# Mutating a minibinder against a Chondromyces response regulator

The target was a signal transduction response regulator from Chondromyces, possibly just one domain of it.

Target sequence: MHWESMPPSDGPCSSEPRPGDPPPEGAAQRPYRILLVEDHLMSGDILVRRLRRRGYQVLWAQDGAEGVAMAASLQPDLVLMDLNLPVLDGIEAMERLKAMPATQGIPVIALTAHVTPEAQRRCLQAGAEAWEGKPVNFERLLARIVSIQVSQRPCATTDGS

Starting binder: PEEELYEAFFEYLKEQDEKFVKKLYKIFDYLYENYEKLPLSGKERKELEKYFEFFYDVFEKYLEERQ

The two are predicted to dock like this:
Amino acid sequence: MHWESMPPSDGPCSSEPRPGDPPPEGAAQRPYRILLVEDHLMSGDILVRRLRRRGYQVLWAQDGAEGVAMAASLQPDLVLMDLNLPVLDGIEAMERLKAMPATQGIPVIALTAHVTPEAQRRCLQAGAEAWEGKPVNFERLLARIVSIQVSQRPCATTDGS
Amino acid sequence: PEEELYEAFFEYLKEQDEKFVKKLYKIFDYLYENYEKLPLSGKERKELEKYFEFFYDVFEKYLEERQ
Repeated sequence: MHWESMPPSDGPCSSEPRPGDPPPEGAAQRPYRILLVEDHLMSGDILVRRLRRRGYQVLWAQDGAEGVAMAASLQPDLVLMDLNLPVLDGIEAMERLKAMPATQGIPVIALTAHVTPEAQRRCLQAGAEAWEGKPVNFERLLARIVSIQVSQRPCATTDGS
Repeated sequence: PEEELYEAFFEYLKEQDEKFVKKLYKIFDYLYENYEKLPLSGKERKELEKYFEFFYDVFEKYLEERQ
């Protein structure tokens, strides 16, 4: 077996695993799951498609009550909550998520047309991890999602022991 | 040139009714879903993807202005 003497510059297919290690489980690991709560059909469709193209599994609820129910039953890793929702508004939906043991640990990014300090305070008081103004700057939204996703990685407590 | 196209497309969308904009969005999204079937270089694909993402940004801006 001479693969151990292979040059390290094998191009993009060179893996971080050392020779003899099993392949990393990242390819078999479930995708990061995002629940989008957005009632506007075209707005929701844009975000769903853009996020899915970046490799996320995206679930879509069209009102706050549906969003709360789906978060509880499907356990997404992150919620994107539009605050301008009919029936159950986004602030109340976030408050319900944070009051329930099953969902209180799920980070929420609020999407809001109101970028005033008062609106920001309301989002934080309701338990939002972050907020993003509308129209959504998609690259900035991705950066916030990635930041939260990195902070959610399990620490060394499960380091493959 | 990308910025000029972005601005021209946004001004164009503002003059259209919502039903037509929804049709344009569906056509655009279909093209983005299927462009990988074209015989493009990696550099050409990255360039085209940049334009698709700019167009999504235009649709987002259009929707926010109408809400």

Every structure and binding effect described here was computed, not measured.

## 1. Y56W and D57W

The first candidate changed the binder's Y to W at position 56 and D to W at position 57, and predicted affinity declined sharply. In the starting design's third helix, Y56 lay against target I46 and R50, while D57 formed a salt bridge with R50. The candidate could not be placed reliably, perhaps because of the added bulk, the lost charge or both.

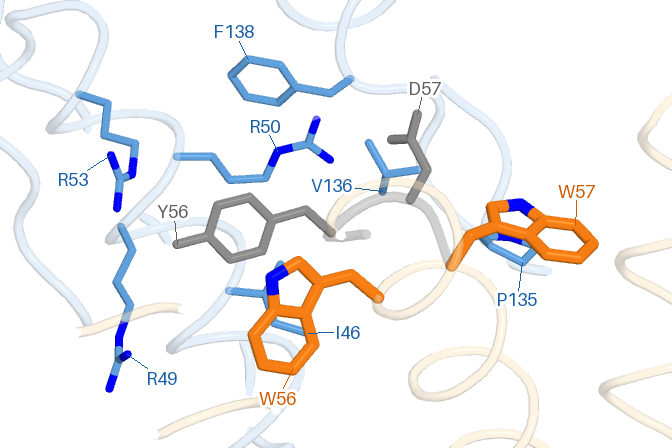
Y56W and D57W near target I46, R50 and F138, with old side chains in gray, new ones in orange and target residues in blue. Throughout, dashed lines are the polar contacts of just the one model drawn; the text goes by what most predictions agree on, which may be fewer bonds.

## 2. E33P, E53R and E60P

With E to P at positions 33 and 60 and E to R at position 53, modelled affinity fell far below that of the parent sequence, the best design so far. Binder E33 and E53 had paired with target R53 and R50, respectively, and E60 had touched target I46. No convincing complex emerged. Prolines can disrupt helices, and the new arginine may have repelled R50.

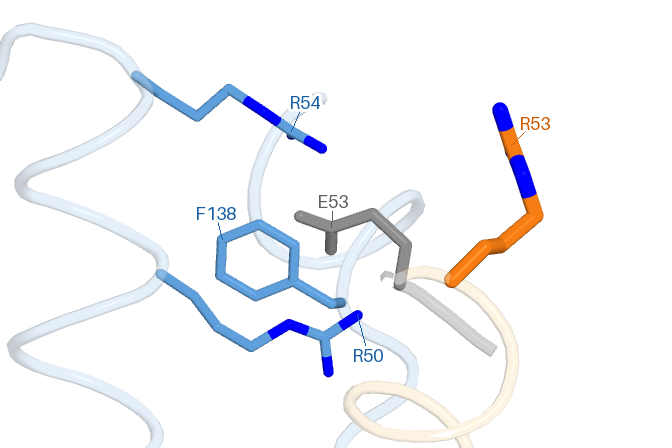
E53R, overlaid on the earlier design's pose, near target R50 and R54.

## 3. Y56E

Introduced alone, Y to E at position 56 severely impaired predicted binding. An acid near target R50 might seem attractive, but the candidate had no dependable binding pose. Glutamate probably could not replace the ring's broad contact with target I46 and R50.

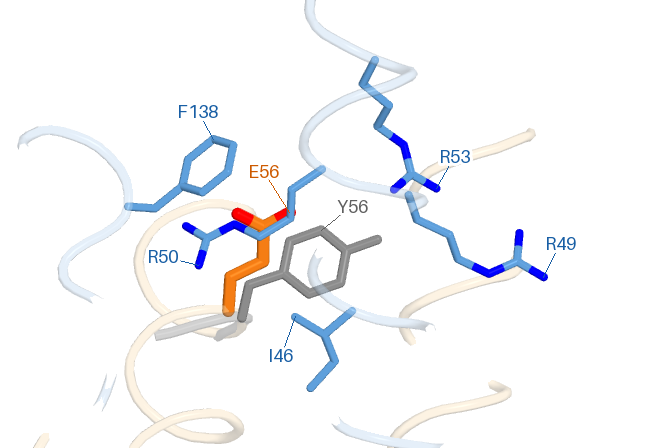
Y56E, overlaid on the earlier design's pose, near target I46 and R50.

## 4. E64R

For E to R at position 64, binding was expected to fall steeply. Binder E64, late in the third helix, had rested against target K134 and P135. The new pose was uncertain, but a positive charge beside that lysine was a plausible cause.

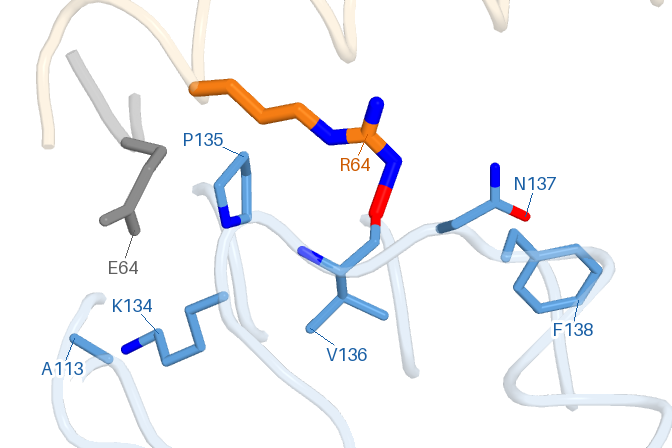
E64R near target K134 and P135.

## 5. Y32R and E53P

For the candidate with Y to R at position 32 and E to P at position 53, computed affinity dropped a long way. Binder Y32, in the second helix, had leaned on target R53, and E53 had held target R50 through a salt bridge and a backbone hydrogen bond. No reliable pose remained, and either charge repulsion or a disturbed helix could have been responsible.

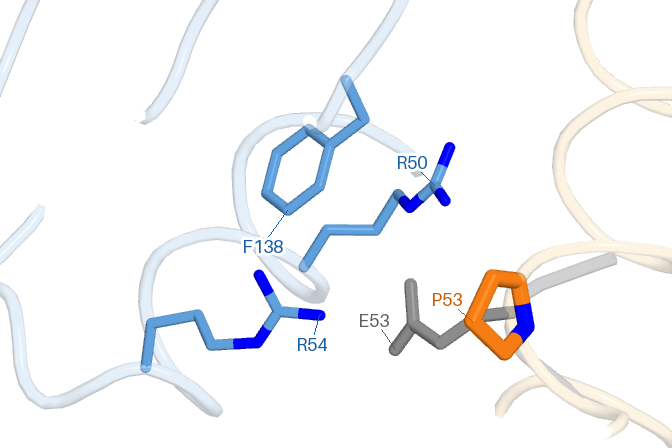
E53P, overlaid on the earlier design's pose, near target R50 and R54.

## 6. L63Q and Q67N

Changing L to Q at position 63 and Q to N at position 67 decreased predicted affinity. Binder L63 had sat against target M42 and S43, while the terminal Q67 only grazed target H40, S43 and K134. Without a trustworthy pose, the cause stayed unclear.

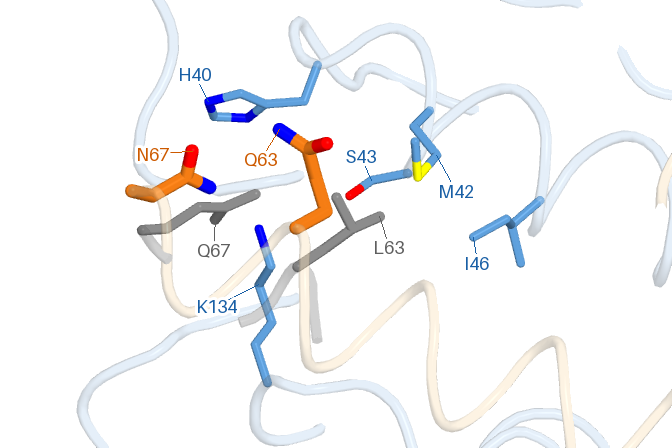
L63Q and Q67N near target H40, M42, S43 and K134.

## 7. L63V

On its own, L to V at position 63 improved modelled binding. Valine kept leucine's contacts with target M42 and S43 and also met H40, suggesting that a shorter side chain fitted this patch better. This candidate became the parent sequence.

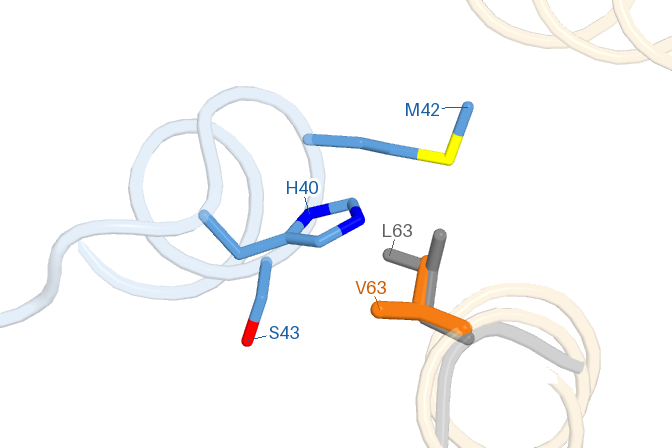
L63V near target H40, M42 and S43, with the old binder overlaid on the new pose.

## 8. K22V

With K to V at position 22, binding was expected to hold. In the binder's second helix, lysine had reached target M42, which valine only brushed. Binder Q67 meanwhile picked up target H40. The mutation was not kept.

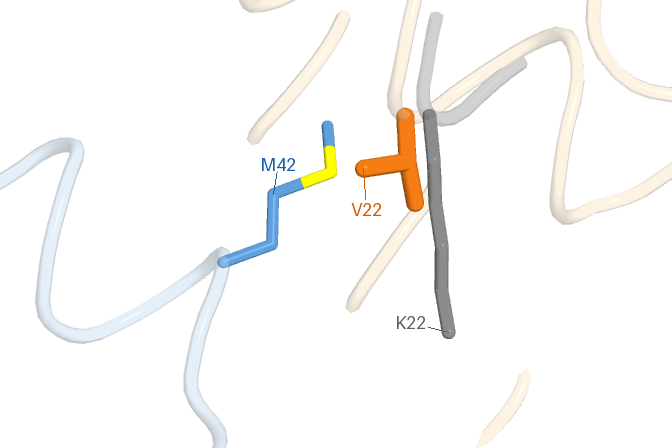
K22V beside target M42.

## 9. Y32R and F59Y

For Y to R at position 32 with F to Y at position 59, predicted affinity declined heavily. Binder Y32 had contacted target R53, and F59 had skimmed target M42 and I46. The complex could not be modelled with confidence. Both candidates carrying R32 fared badly, consistent with repulsion from target R53, though neither isolated it.

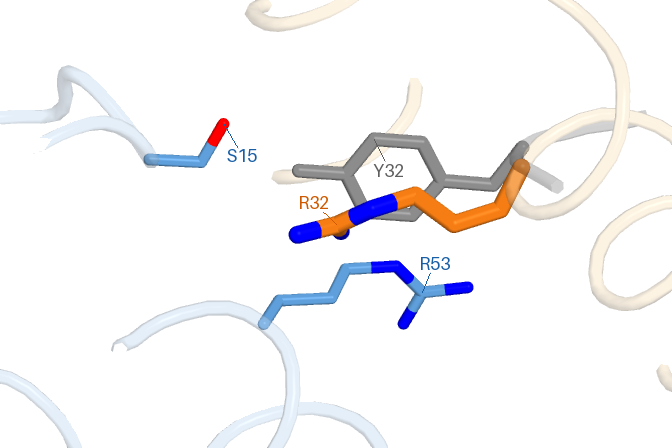
Y32R, overlaid on the earlier design's pose, near target R53.

## 10. D29N

Mutating D to N at position 29 increased computed affinity over the parent sequence. This second-helix aspartate had formed salt bridges with target R49 and R53, but sat close to the negative target D45. Asparagine stayed against R49 and hydrogen-bonded to D45, so relieving repulsion apparently outweighed the lost bridges.

Binder Y35 and E36 also engaged target R53, and Y25 gained a hydrogen bond to the backbone of target I46. The mutation was carried forward.

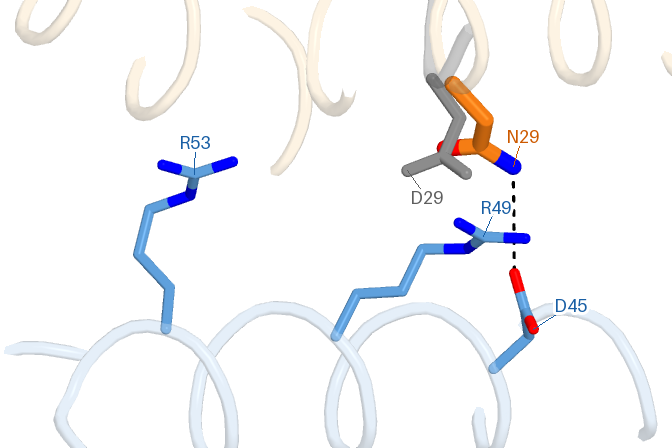
D29N near target D45, R49 and R53.

## 11. Y32P, E60D and V63I

Together, Y to P at position 32, E to D at position 60 and V to I at position 63 had little effect on predicted binding. Proline gave up tyrosine's hydrogen bonds to target R53 and most of its packing. Binder D60 traded contact with target I46 for a hydrogen bond to the V136 backbone, and I63 added target S43 to H40 and M42. Gains and losses may have cancelled, and the parent sequence stayed.

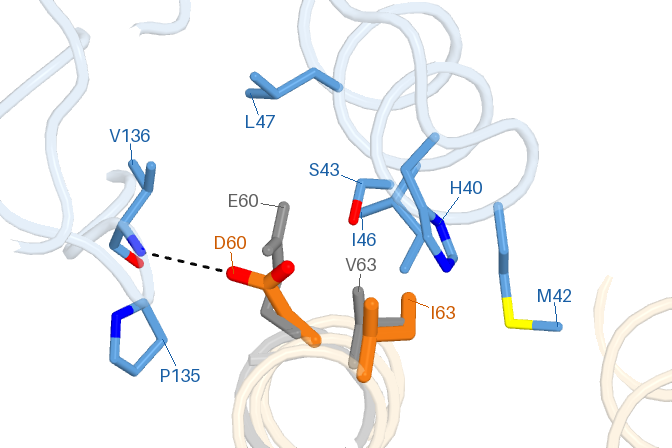
V63I and E60D near target H40, M42, S43 and V136.

## 12. E33D and E64S

For E to D at position 33 and E to S at position 64, binding was expected to stay level. Binder D33 preserved the salt bridge E33 had been making with target R49. S64 kept target P135 but lost K134, which hydrogen-bonded to binder Q67 instead. An acid at position 64 thus seemed optional, although neither mutation was retained.

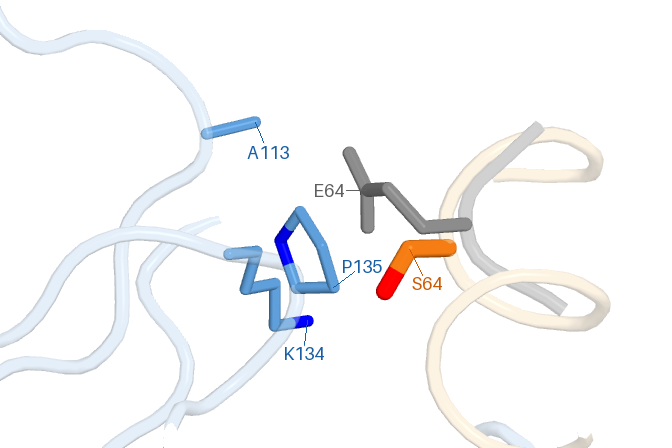
E64S near target K134 and P135.

## 13. K22E and D57Q

With K to E at position 22 and D to Q at position 57, modelled affinity plunged. Binder K22 had made only glancing contact with target M42, whereas D57 had paired with target R50. No credible pose was found. The lost salt bridge was the likelier cause, but it was not tested alone.

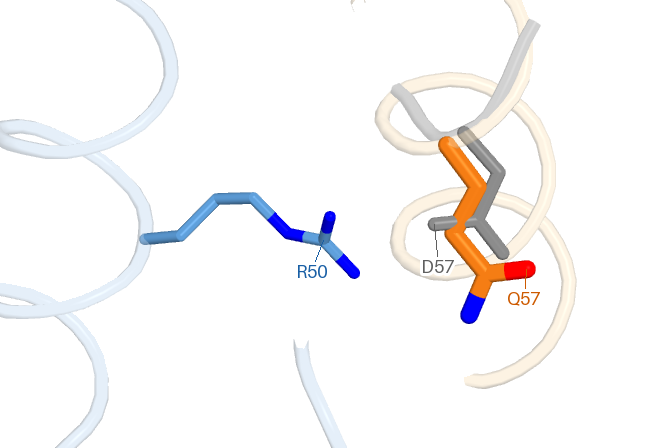
D57Q beside target R50.

## 14. E60D, V63N and R66Q

The candidate with E to D at position 60, V to N at position 63 and R to Q at position 66 had higher predicted affinity than the parent sequence. Binder D60 again left target I46 to hydrogen-bond with the V136 backbone. N63 stayed against target H40 and M42, and its amide added a hydrogen bond to S43. Position 66 had no lasting target contact before or after. The new bonds may have helped, though no mutation could be credited individually. All three were carried forward.

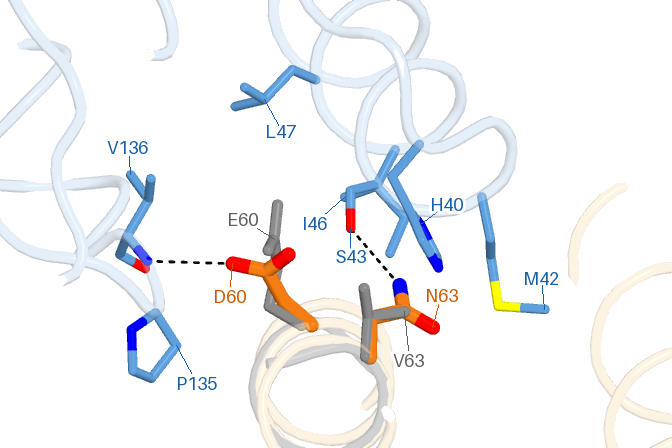
V63N and E60D near target H40, M42, S43 and V136.

## 15. E33A

In this binder, E to A at position 33 left computed binding about the same. The salt bridge to target R49 disappeared, and alanine just grazed target R53. Binder E36 also lost its bridge to R53, suggesting that these charge pairs were dispensable. The parent sequence was retained.

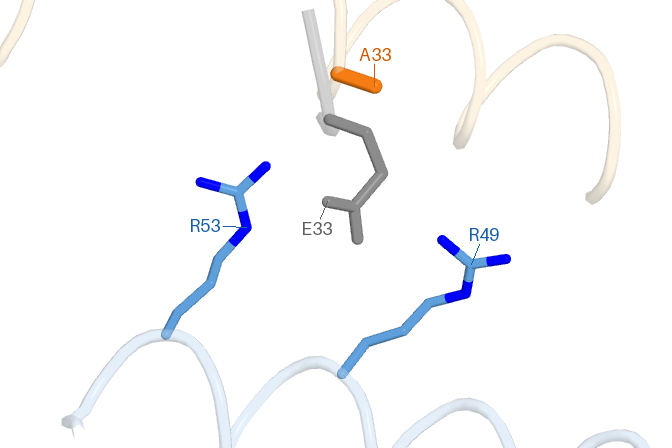
E33A near target R49 and R53.

## 16. Y35L and N63A

For Y to L at position 35 and N to A at position 63, binding was expected to rise. Binder Y35 had touched and hydrogen-bonded to target R53, whereas leucine made no persistent contact. A63 nestled against target M42 and S43, giving up asparagine's H40 contact and its hydrogen bond to S43.

Binder E49 now paired with target R53, and Q67 bonded to target S43. A small residue at position 63 may have allowed a better fit, but the mutations were not separated. This became the parent sequence.

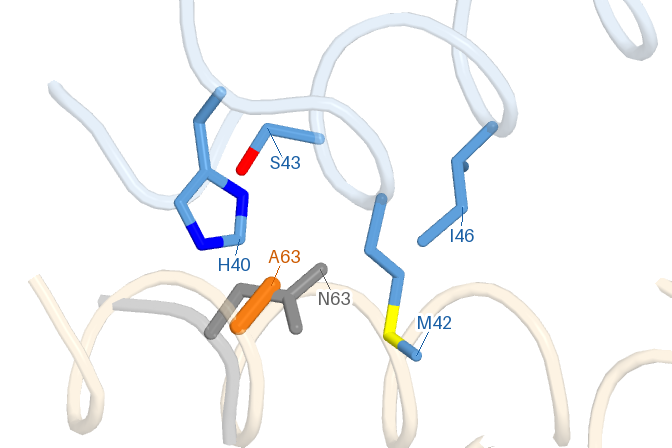
N63A near target H40, M42 and S43.

## 17. N29Q, Y56H and D60W

For N to Q at position 29, Y to H at position 56 and D to W at position 60, predicted affinity declined greatly. Binder Q29 added a hydrogen bond to target R49, and H56 still met target I46 and R50. W60 exchanged the bond to target V136 for packing across I46, L47, R50, V136 and F138.

However, binder Y32 lost target R53, and binder E53 lost its backbone hydrogen bond with target R50. Tryptophan may have wedged the binder out of position, though the contacts did not settle this.

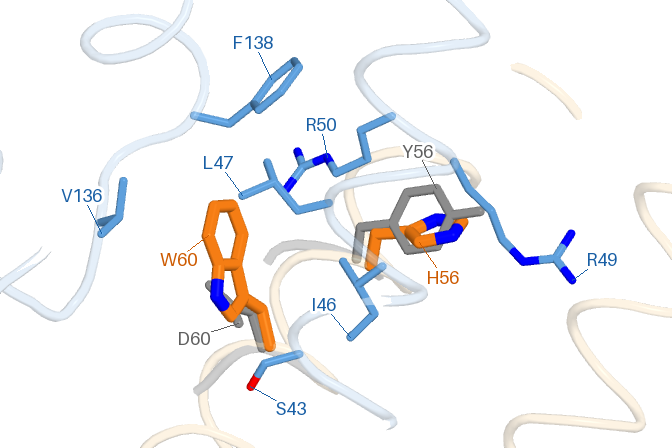
D60W and Y56H near target I46, L47, R50, V136 and F138.

## 18. Y25H

Changing Y to H at position 25 lowered modelled affinity. In the binder's second helix, histidine kept tyrosine's packing against target M42, D45 and I46, but lost the hydrogen bonds to D45 and the I46 backbone. The shorter side chain probably could not reach as tyrosine's hydroxyl had.

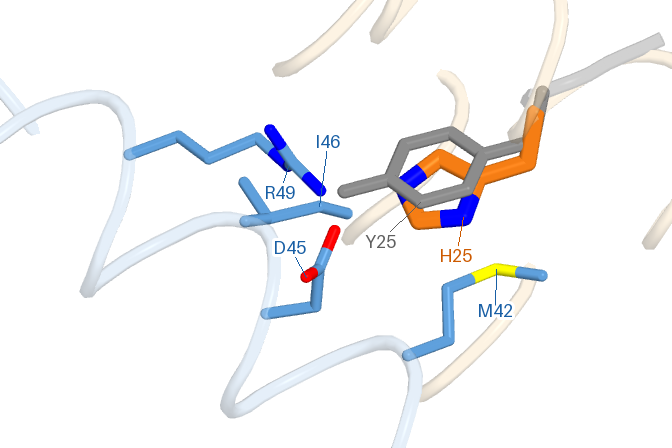
Y25H near target M42, D45 and I46.

## What the predictions favor for this target

Candidate 16 was the best overall, with far stronger predicted binding than the start and a confidently modelled interface. It carried D to N at position 29, Y to L at 35, E to D at 60, L to A at 63 and R to Q at 66.

Final binder: PEEELYEAFFEYLKEQDEKFVKKLYKIFNYLYENLEKLPLSGKERKELEKYFEFFYDVFDKYAEEQQ

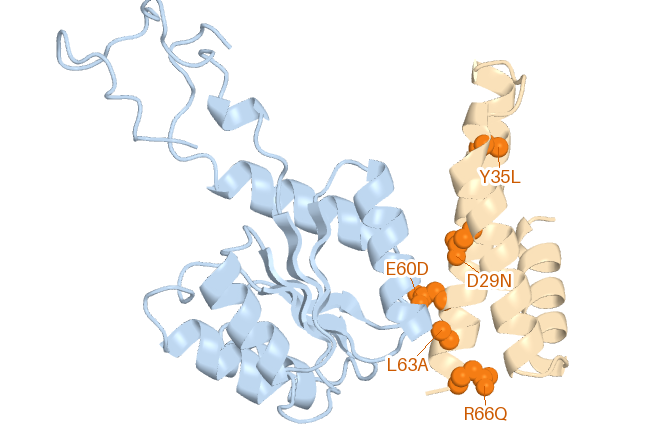
The whole final complex, with the target in pale blue, the binder in pale orange and side chains that differ from the start as orange spheres.

The predictions favored binder tyrosines at 25 and 56, covering the target helix around M42, I46 and R50, with Y25 also hydrogen-bonding to target D45. Binder F59 added hydrophobic contact with target M42. Acids at binder positions 53 and 57 held target R50, and every candidate that removed either fared badly, always alongside other mutations.

Neutral asparagine suited binder position 29, beside target D45. Compact residues appeared to suit 60 and 63: aspartate to bond with the target's V136 backbone, and alanine against target M42 and S43. Positions 22 and 33 tolerated small nonpolar replacements.

The predictions argued against shortening Y25, replacing Y56 with an acid, or putting arginine at binder position 64 near target K134. Less directly, they also discouraged arginine at 32 or 53, facing the target's own arginines, and tryptophan at 56, 57 or 60.